Supplementary Note: Single and combined replacements in a minibinder against a hemerythrin-like protein

The last residue of the target chain, a methionine, lies in a loop beside a site otherwise built from helices. The target is a hemerythrin-like domain-containing protein from Fusarium oxysporum, and the binder is a 65-residue minibinder. Structures and changes in binding alike are computed here; none is measured.

Target sequence: MGVDLTKPLHVADTPGLETVELTPAMFEVFNRYAVRMDRYHQGFRRTWTMMVNACSSGMLPPRMSQSHFIDAGIRFTQEVTMHHDYEEAYLFPFLARRMPEFRKADKHNPATAELLRQHEVIHHGLGIVAEYLQACRRGTIDFQFSMLREKLDSFGTVLWTHLDQEVKTLGAENMKRYWKLEELDSFPM

Starting binder sequence: MKLTIKTFDNLTDEEYDEEMDSILEIAKRFAKANGLDPALVFHKFLQILYSESGKSKEFTLDDDE

This is the structural model for those sequences.
């Protein structure tokens, strides 16, 4: 017996099991949550782009009144906030069991992960946008595209970076480092 | 109450806005009526909206007080 039968066949040296190339079927399973998260983000990207285009052109979208536009902006802030609230309360604590990319600072880990720091910046920016648009809806402040654009610009780069980085972090190559194939069936996502 | 949610793949921009407004409102009401976290309820509805099936879903929400 010239081969150590107590070890699996290695594609790379030890501890290189995470370097095993994924078959297309395995990749699809490991990548499922990146795909799902990206789908959740598509609506946010769509609404953000609509608002920025309106601010840049100085024109409301076709068939949309100013009242509808302001309401759409307020809904955007609520939708992103609720999505992030769910992630922080349910999803990220689950992922953080294995994945440091989703951990908050505590007595054993003094650093909060970048994804959560981005959530803090985005939450603050959404609050500023919501306050402005709600004041416009109440009639306390006149609506101006330039005022909205300034507030969107204050956090837009962080938002778009976050939307990309979160999906990348849930990508198959990263997920295979932390999870076994059979564990990927029932994430709270 | 009954809720029909169209999936994202089949929505125009106008239909998307209408569906999201409905989902957000219903999630807040359902959560309040059932003592649930509105973020949890909203996320459940998002899962349906963005399902890979591409088909509308109908289900009943119990509005027990």

The methionine is Met189. Around it the target presents three tyrosines (Tyr40, Tyr86, Tyr90), a greasy Met82, basic Arg39, Arg46 and Arg75, and acidic Glu79 and Asp85. The binder meets them with two helices and their adjoining loops. Each trial is compared with the reference, meaning the best design so far; the starting design is the first.

Trial 1 makes four replacements in the binder: glutamate 14 to glutamine, phenylalanine 42 to leucine, histidine 43 to valine and tyrosine 50 to phenylalanine. In the reference, Glu14 only grazes the target's Arg63, Phe42 covers the target's Glu79 and Met82, His43 lies against Tyr40, Tyr86 and Met189, and Tyr50 against Arg39 and Tyr40. Together the replacements appear, by prediction, to impair binding to the target severely. The model finds no reliable placement for the variant, so no new contacts can be read, and the fault cannot be assigned to any one replacement. The reference stands.

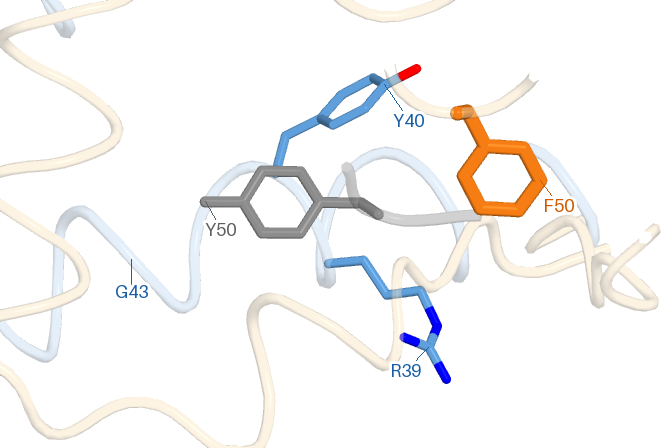
Close-up of binder tyrosine 50 to phenylalanine, with the old side chain gray, the new one orange and target residues Arg39, Tyr40 and Gly43 blue. Each close-up shows one of several predicted models, with close polar atoms joined by dashes; only those that persist from model to model count as bonds in the text.

Trial 2 tests phenylalanine 42 to glutamate alone, on the binder's second helix, where the ring rests on the target's Glu79 and Met82. With glutamate in place, the target is predicted to be engaged worse than by the reference, which is kept. The new side chain still touches Met82 but brings a negative charge close to Glu79. Repulsion between like charges is a likely reason.

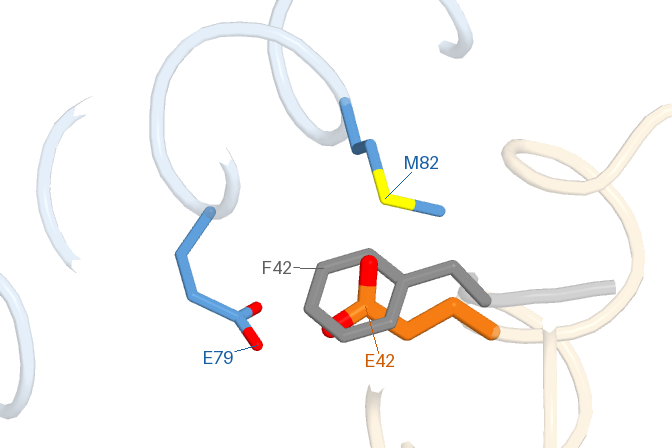
Close-up of binder phenylalanine 42 to glutamate, with target residues Glu79 and Met82.

Trial 3 replaces aspartate 37 with tryptophan. This loop residue hydrogen-bonds to the target's Tyr90 and lies against it. The model says the replacement greatly weakens the interface with the target, and the reference is unchanged. No dependable pose emerges. Presumably a large, mostly nonpolar side chain cannot stand in for a small, charged one here.

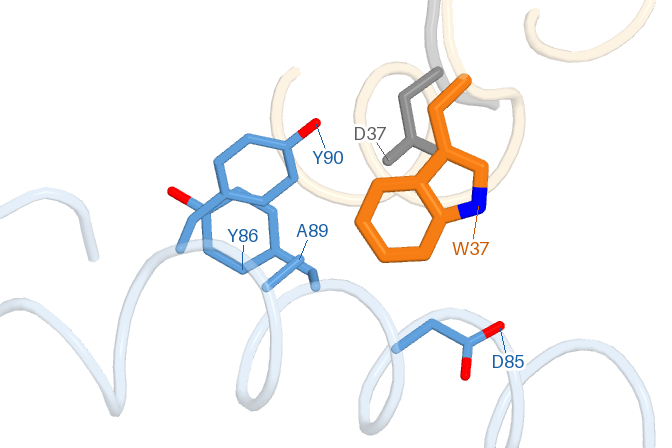
Close-up of binder aspartate 37 to tryptophan, with target residues Asp85, Tyr86, Ala89 and Tyr90.

Trial 4 replaces leucine 24 with phenylalanine. On the first helix, the leucine covers the target's Gln78 and Met82. Summary line: leucine 24 to phenylalanine and predicted binding to the target. Direction: upward. The phenylalanine touches Arg75 and Glu79 as well as Gln78 and Met82, and the binder's Asp17 gains a salt bridge with Arg46. The larger aromatic side chain probably covers more of the surface. This replacement is carried forward into a new reference.

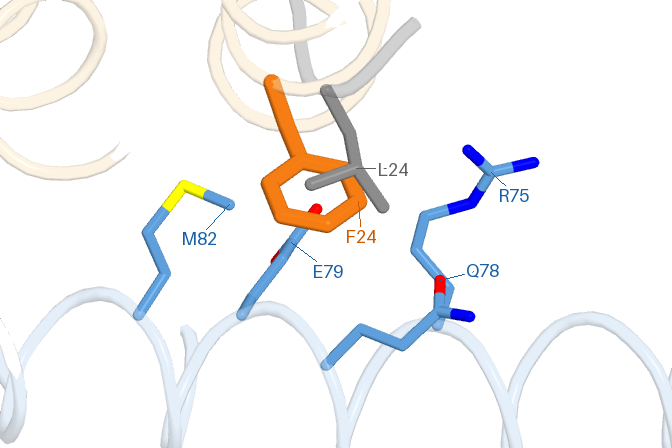
Close-up of binder leucine 24 to phenylalanine, with target residues Arg75, Gln78, Glu79 and Met82.

Trial 5 combines aspartate 21 to phenylalanine, lysine 28 to tyrosine, leucine 40 to tyrosine and leucine 46 to isoleucine. Asp21 forms a salt bridge with the target's Arg75, though it also sits near Glu79; Lys28 touches Met82, Leu40 touches Tyr86 and Tyr90, and Leu46 touches Tyr40. The set appears, by prediction, to impair binding to the target badly, and the reference stays. With no trustworthy pose, the contacts explain little. Loss of the charge pairing at position 21 may contribute, but the replacements are not separated.

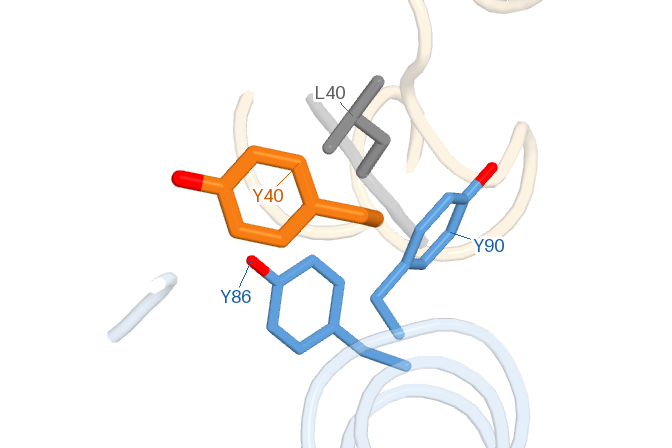
Close-up of binder leucine 40 to tyrosine, with target residues Tyr86 and Tyr90.

Trial 6 combines threonine 12 to aspartate, tyrosine 16 to phenylalanine, leucine 46 to serine and tyrosine 50 to phenylalanine. Thr12 has no steady contact; Tyr16 hydrogen-bonds to the backbone of the target's Arg39; Leu46 rests on Tyr40, and Tyr50 on Arg39. With all four in place, the target is predicted to be engaged better than by the reference, and all four are carried forward. Asp12 makes only slight contact with Arg39, Phe16 lies against Arg39, Ser46 hydrogen-bonds to Tyr40, and Phe50 spans Arg36, Arg39 and Tyr40. The broader contact at position 50 may help, but the gain belongs to the set.

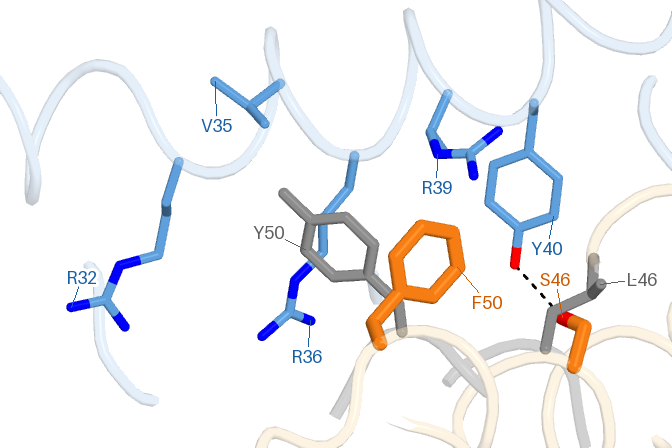
Close-up of binder tyrosine 50 to phenylalanine and leucine 46 to serine, with target residues Arg32, Val35, Arg36, Arg39 and Tyr40.

Trial 7 returns phenylalanine 50 to tyrosine, leaving the other replacements in place. The phenylalanine lies against the target's Arg36, Arg39 and Tyr40. The model says this replacement weakens the interface with the target, so phenylalanine stays. Tyrosine keeps all three contacts and even adds a hydrogen bond to the backbone of Arg36, so the contacts do not explain the loss. One possibility is that shielding the polar hydroxyl from water costs more than the new bond repays.

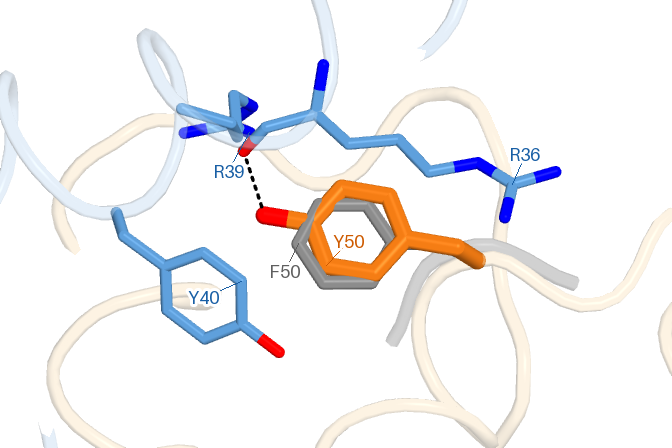
Close-up of binder phenylalanine 50 to tyrosine, with target residues Arg36, Arg39 and Tyr40.

Trial 8 replaces aspartate 12 with asparagine. The aspartate, in a loop, makes only light contact with the target's Arg39. Summary line: aspartate 12 to asparagine and predicted binding to the target. Direction: none, or nearly so. Asparagine makes the same light contact, which suggests that the negative charge does little here. The reference keeps its aspartate.

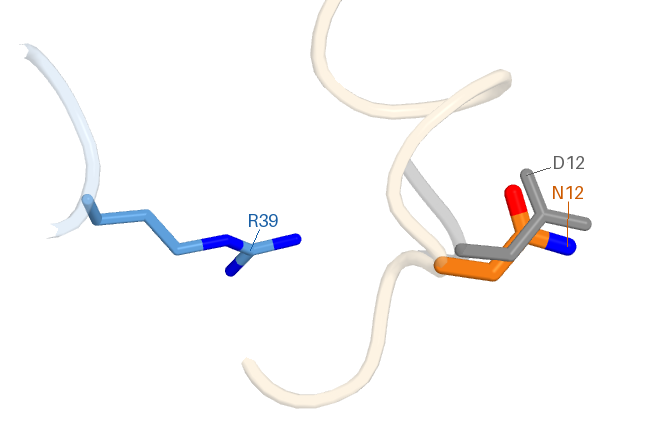
Close-up of binder aspartate 12 to asparagine, with target residue Arg39.

Trial 9 pairs phenylalanine 42 to tyrosine with phenylalanine 50 to tyrosine. Phe42 covers the target's Glu79 and Met82; Phe50 covers Arg36, Arg39 and Tyr40. The pair appears, by prediction, to impair binding to the target, and the reference is retained. Tyr42 keeps only Met82, Tyr50 loses Arg39, and the binder's Asp21 gives up its salt bridge with Arg75. Tyrosine at position 50 is already unfavorable alone, so the share due to position 42 is unknown.

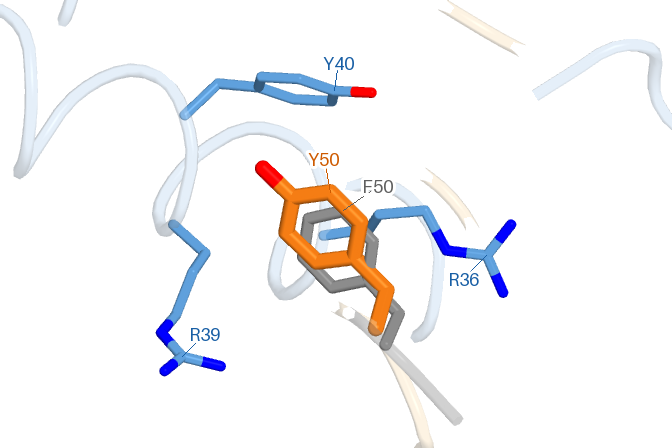
Close-up of binder phenylalanine 50 to tyrosine, as made in trial 9, with target residues Arg36, Arg39 and Tyr40.

Trial 10 pairs aspartate 13 to alanine with phenylalanine 50 to tryptophan. Asp13 forms a salt bridge with the target's Arg46, while Phe50 lies across Arg36, Arg39 and Tyr40. With both in place, the target is predicted to be engaged far worse than by the reference, which remains. Tryptophan keeps the three contacts and adds a hydrogen bond to Tyr40, but alanine cannot pair with Arg46. That lost charge pairing is a plausible cause, though the trial does not isolate it.

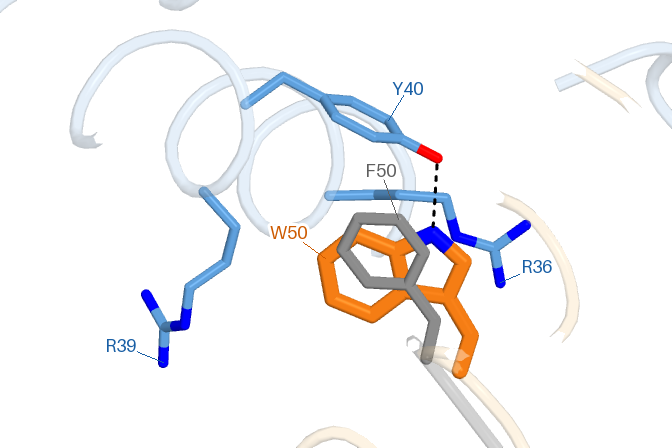
Close-up of binder phenylalanine 50 to tryptophan, with target residues Arg36, Arg39 and Tyr40.

Trial 11 pairs aspartate 21 to alanine with phenylalanine 42 to alanine. Asp21 has its salt bridge with the target's Arg75, and Phe42 covers Glu79 and Met82. The model says the pair weakens the interface with the target, and neither replacement is kept. Both alanines make only slight contact, and the binder's Phe24 loses its hold on Arg75 and Gln78. Lost charge pairing and lost nonpolar surface are both likely contributors.

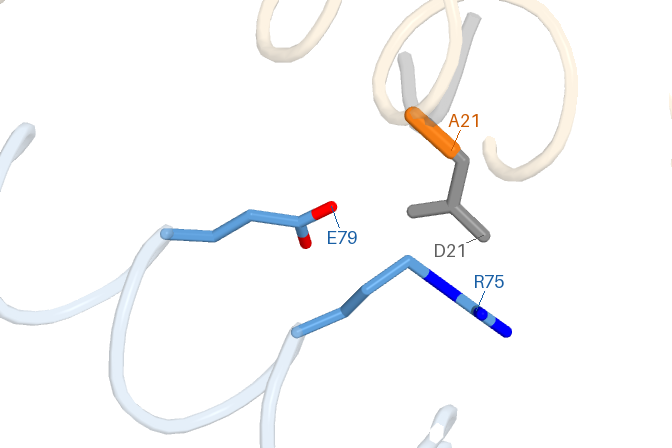
Close-up of binder aspartate 21 to alanine, with target residues Arg75 and Glu79.

Trial 12 pairs lysine 28 to glutamine with leucine 40 to tryptophan. Lys28 hydrogen-bonds to the target's Gln78, and Leu40 rests on Tyr86 and Tyr90. Summary line: the pair and predicted binding to the target. Direction: none to speak of. Gln28 merely grazes Met82, while Trp40 keeps both tyrosines, as a nonpolar neighbor might. Any opposing effects would be hidden in the pair, and the reference is unchanged.

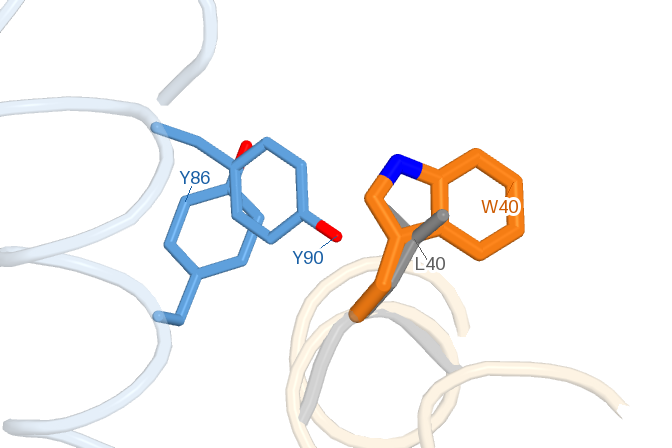
Close-up of binder leucine 40 to tryptophan, with target residues Tyr86 and Tyr90.

Trial 13 combines aspartate 17 to arginine, glutamate 25 to proline, alanine 39 to valine and phenylalanine 50 to leucine. Asp17 and Glu25 form salt bridges with the target's Arg46 and Arg75; Ala39 touches Asp85 and Tyr86, and Phe50 covers Arg36, Arg39 and Tyr40. The set appears, by prediction, to impair binding to the target severely, and the reference holds. No credible pose results. Two salt bridges are forfeited and proline tends to break helices, but the blame cannot be divided.

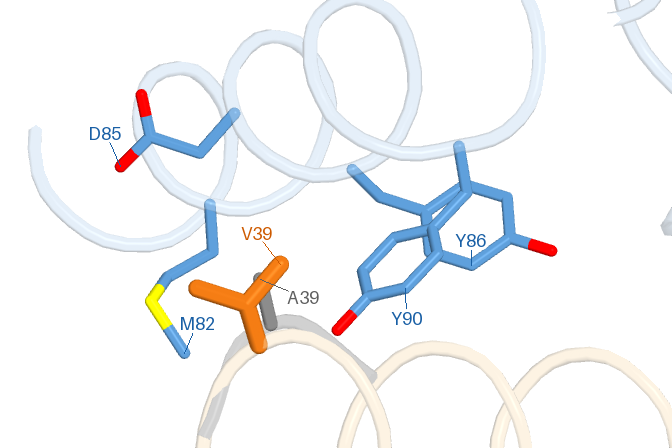
Close-up of binder alanine 39 to valine, with target residues Met82, Asp85, Tyr86 and Tyr90.

Trial 14 pairs histidine 43 to glutamine with phenylalanine 50 to isoleucine. His43 hydrogen-bonds to the target's Tyr86 and also touches Met189; Phe50 covers Arg36, Arg39 and Tyr40. With both in place, the target is predicted to be engaged better than by the reference, and both are carried forward. Gln43 hydrogen-bonds to Tyr40 and still touches Tyr86. Ile50 keeps all three contacts, and its backbone hydrogen-bonds to Arg39. Isoleucine evidently preserves the nonpolar character of position 50, but the gain is shared by the pair.

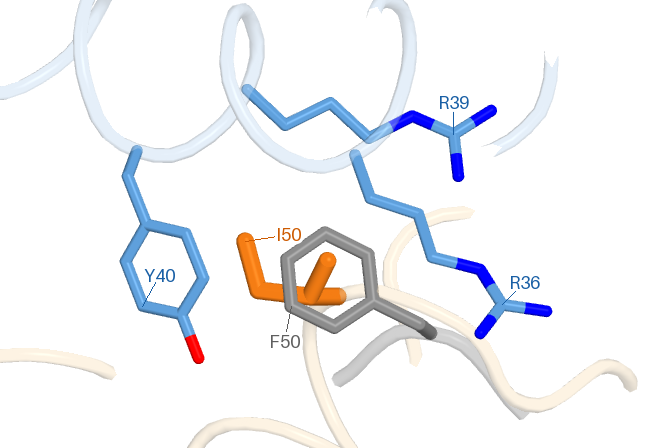
Close-up of binder phenylalanine 50 to isoleucine, with target residues Arg36, Arg39 and Tyr40.

Trial 15 pairs glutamine 43 to glycine with glutamine 47 to lysine. Gln43 hydrogen-bonds to the target's Tyr40 and touches Tyr86; Gln47 lies against Met189. The model says the pair greatly weakens the interface with the target, so both glutamines stay. The binder has no reliable placement. Glycine has no side chain to replace the lost contacts, but the lysine may matter as much.

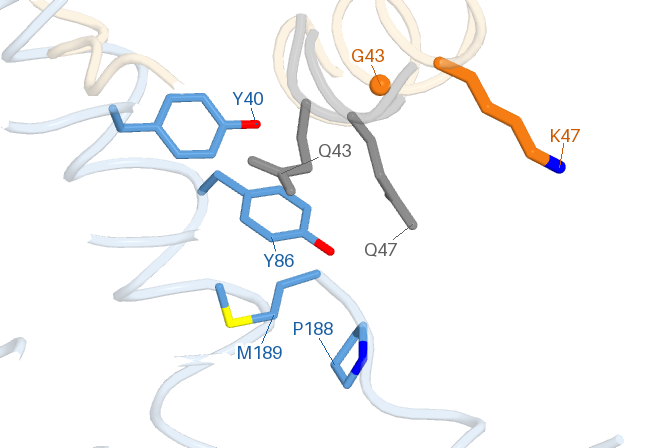
Close-up of binder glutamine 43 to glycine and glutamine 47 to lysine, with target residues Tyr40, Tyr86, Pro188 and Met189.

Trial 16 combines methionine 20 to asparagine, phenylalanine 24 to tryptophan, glutamate 25 to valine and proline 38 to histidine. Met20 touches the target's Tyr40, Phe24 covers Arg75, Gln78, Glu79 and Met82, Glu25 pairs with Arg75, and Pro38 touches Met82. Summary line: the four replacements and predicted binding to the target. Direction: steeply downward. The binder shifts in its pose. Asn20 and Val25 hold no steady contact, Trp24 keeps only Gln78 and Met82, and Asp13 loses its salt bridge with Arg46. Lost charge pairing is a likely factor, with no single culprit; the reference stands.

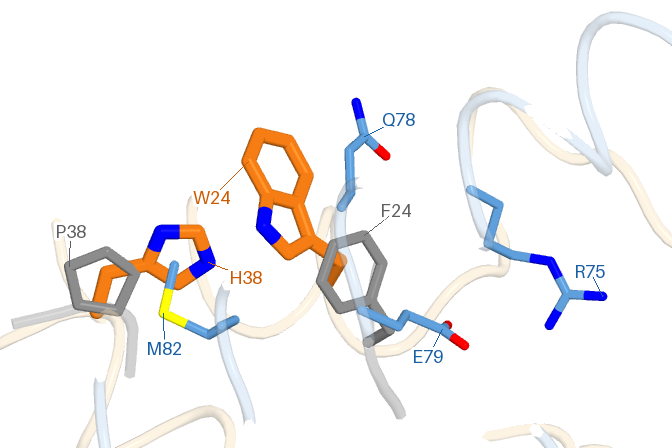
Close-up of binder phenylalanine 24 to tryptophan and proline 38 to histidine, with target residues Arg75, Gln78, Glu79 and Met82.

Trial 17 tests glutamine 47 to lysine alone. The glutamine rests on the target's Met189. The replacement appears, by prediction, to impair binding to the target severely, and glutamine is retained. Again no pose can be trusted, so the contacts offer no direct explanation. A positive charge beside a nonpolar methionine may be poorly accommodated.

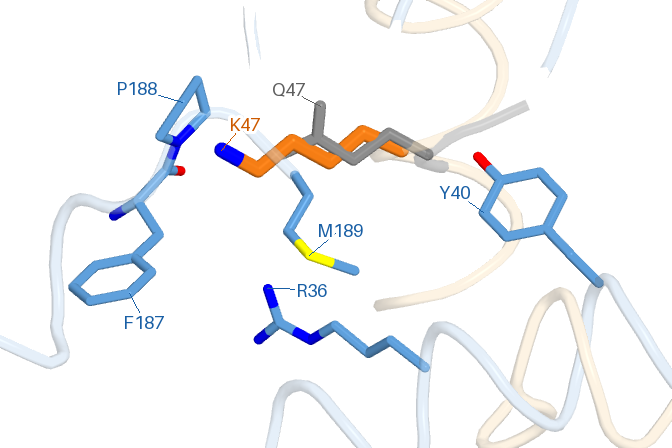
Close-up of binder glutamine 47 to lysine, with target residues Arg36, Tyr40, Phe187, Pro188 and Met189.

The overall best is the design from trial 14, predicted to bind far better than the starting design. It carries aspartate 12, phenylalanine 16, phenylalanine 24, glutamine 43, serine 46 and isoleucine 50.

Final binder sequence: MKLTIKTFDNLDDEEFDEEMDSIFEIAKRFAKANGLDPALVFQKFSQILISESGKSKEFTLDDDE

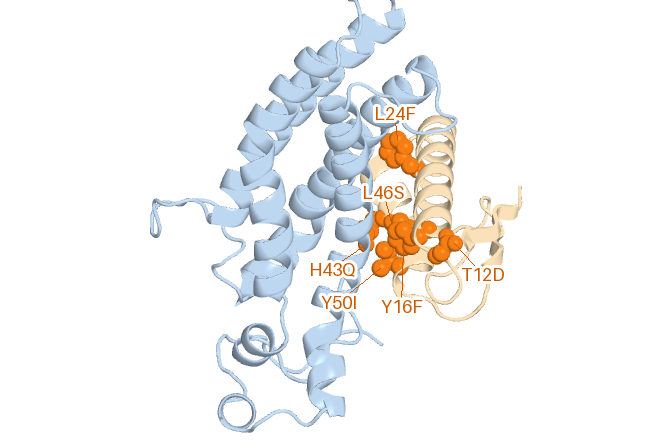
The whole final complex, with the target pale blue, the binder pale orange and the side chains that differ from the start shown as orange spheres.

For this target, the predictions favor a nonpolar residue at binder position 50, against Arg36, Arg39 and Tyr40. Phenylalanine outperforms tyrosine there, and isoleucine is in the best design, though its gain is shared with glutamine 43. Position 24 favors phenylalanine over leucine across Gln78 and Met82; tryptophan was tried only among other changes. Position 42 favors phenylalanine, and a negative charge near Glu79 is best avoided. Aspartate 37, facing Tyr90, and glutamine 47, facing Met189, are best kept: tryptophan at the first and lysine at the second are each predicted to be very harmful alone. Acidic residues at positions 13, 17, 21 and 25 suit Arg46 and Arg75, but this rests on contacts and combined replacements, so it is less certain. Position 12 tolerates either aspartate or asparagine, and positions 28 and 40 accept a joint change without a clear gain.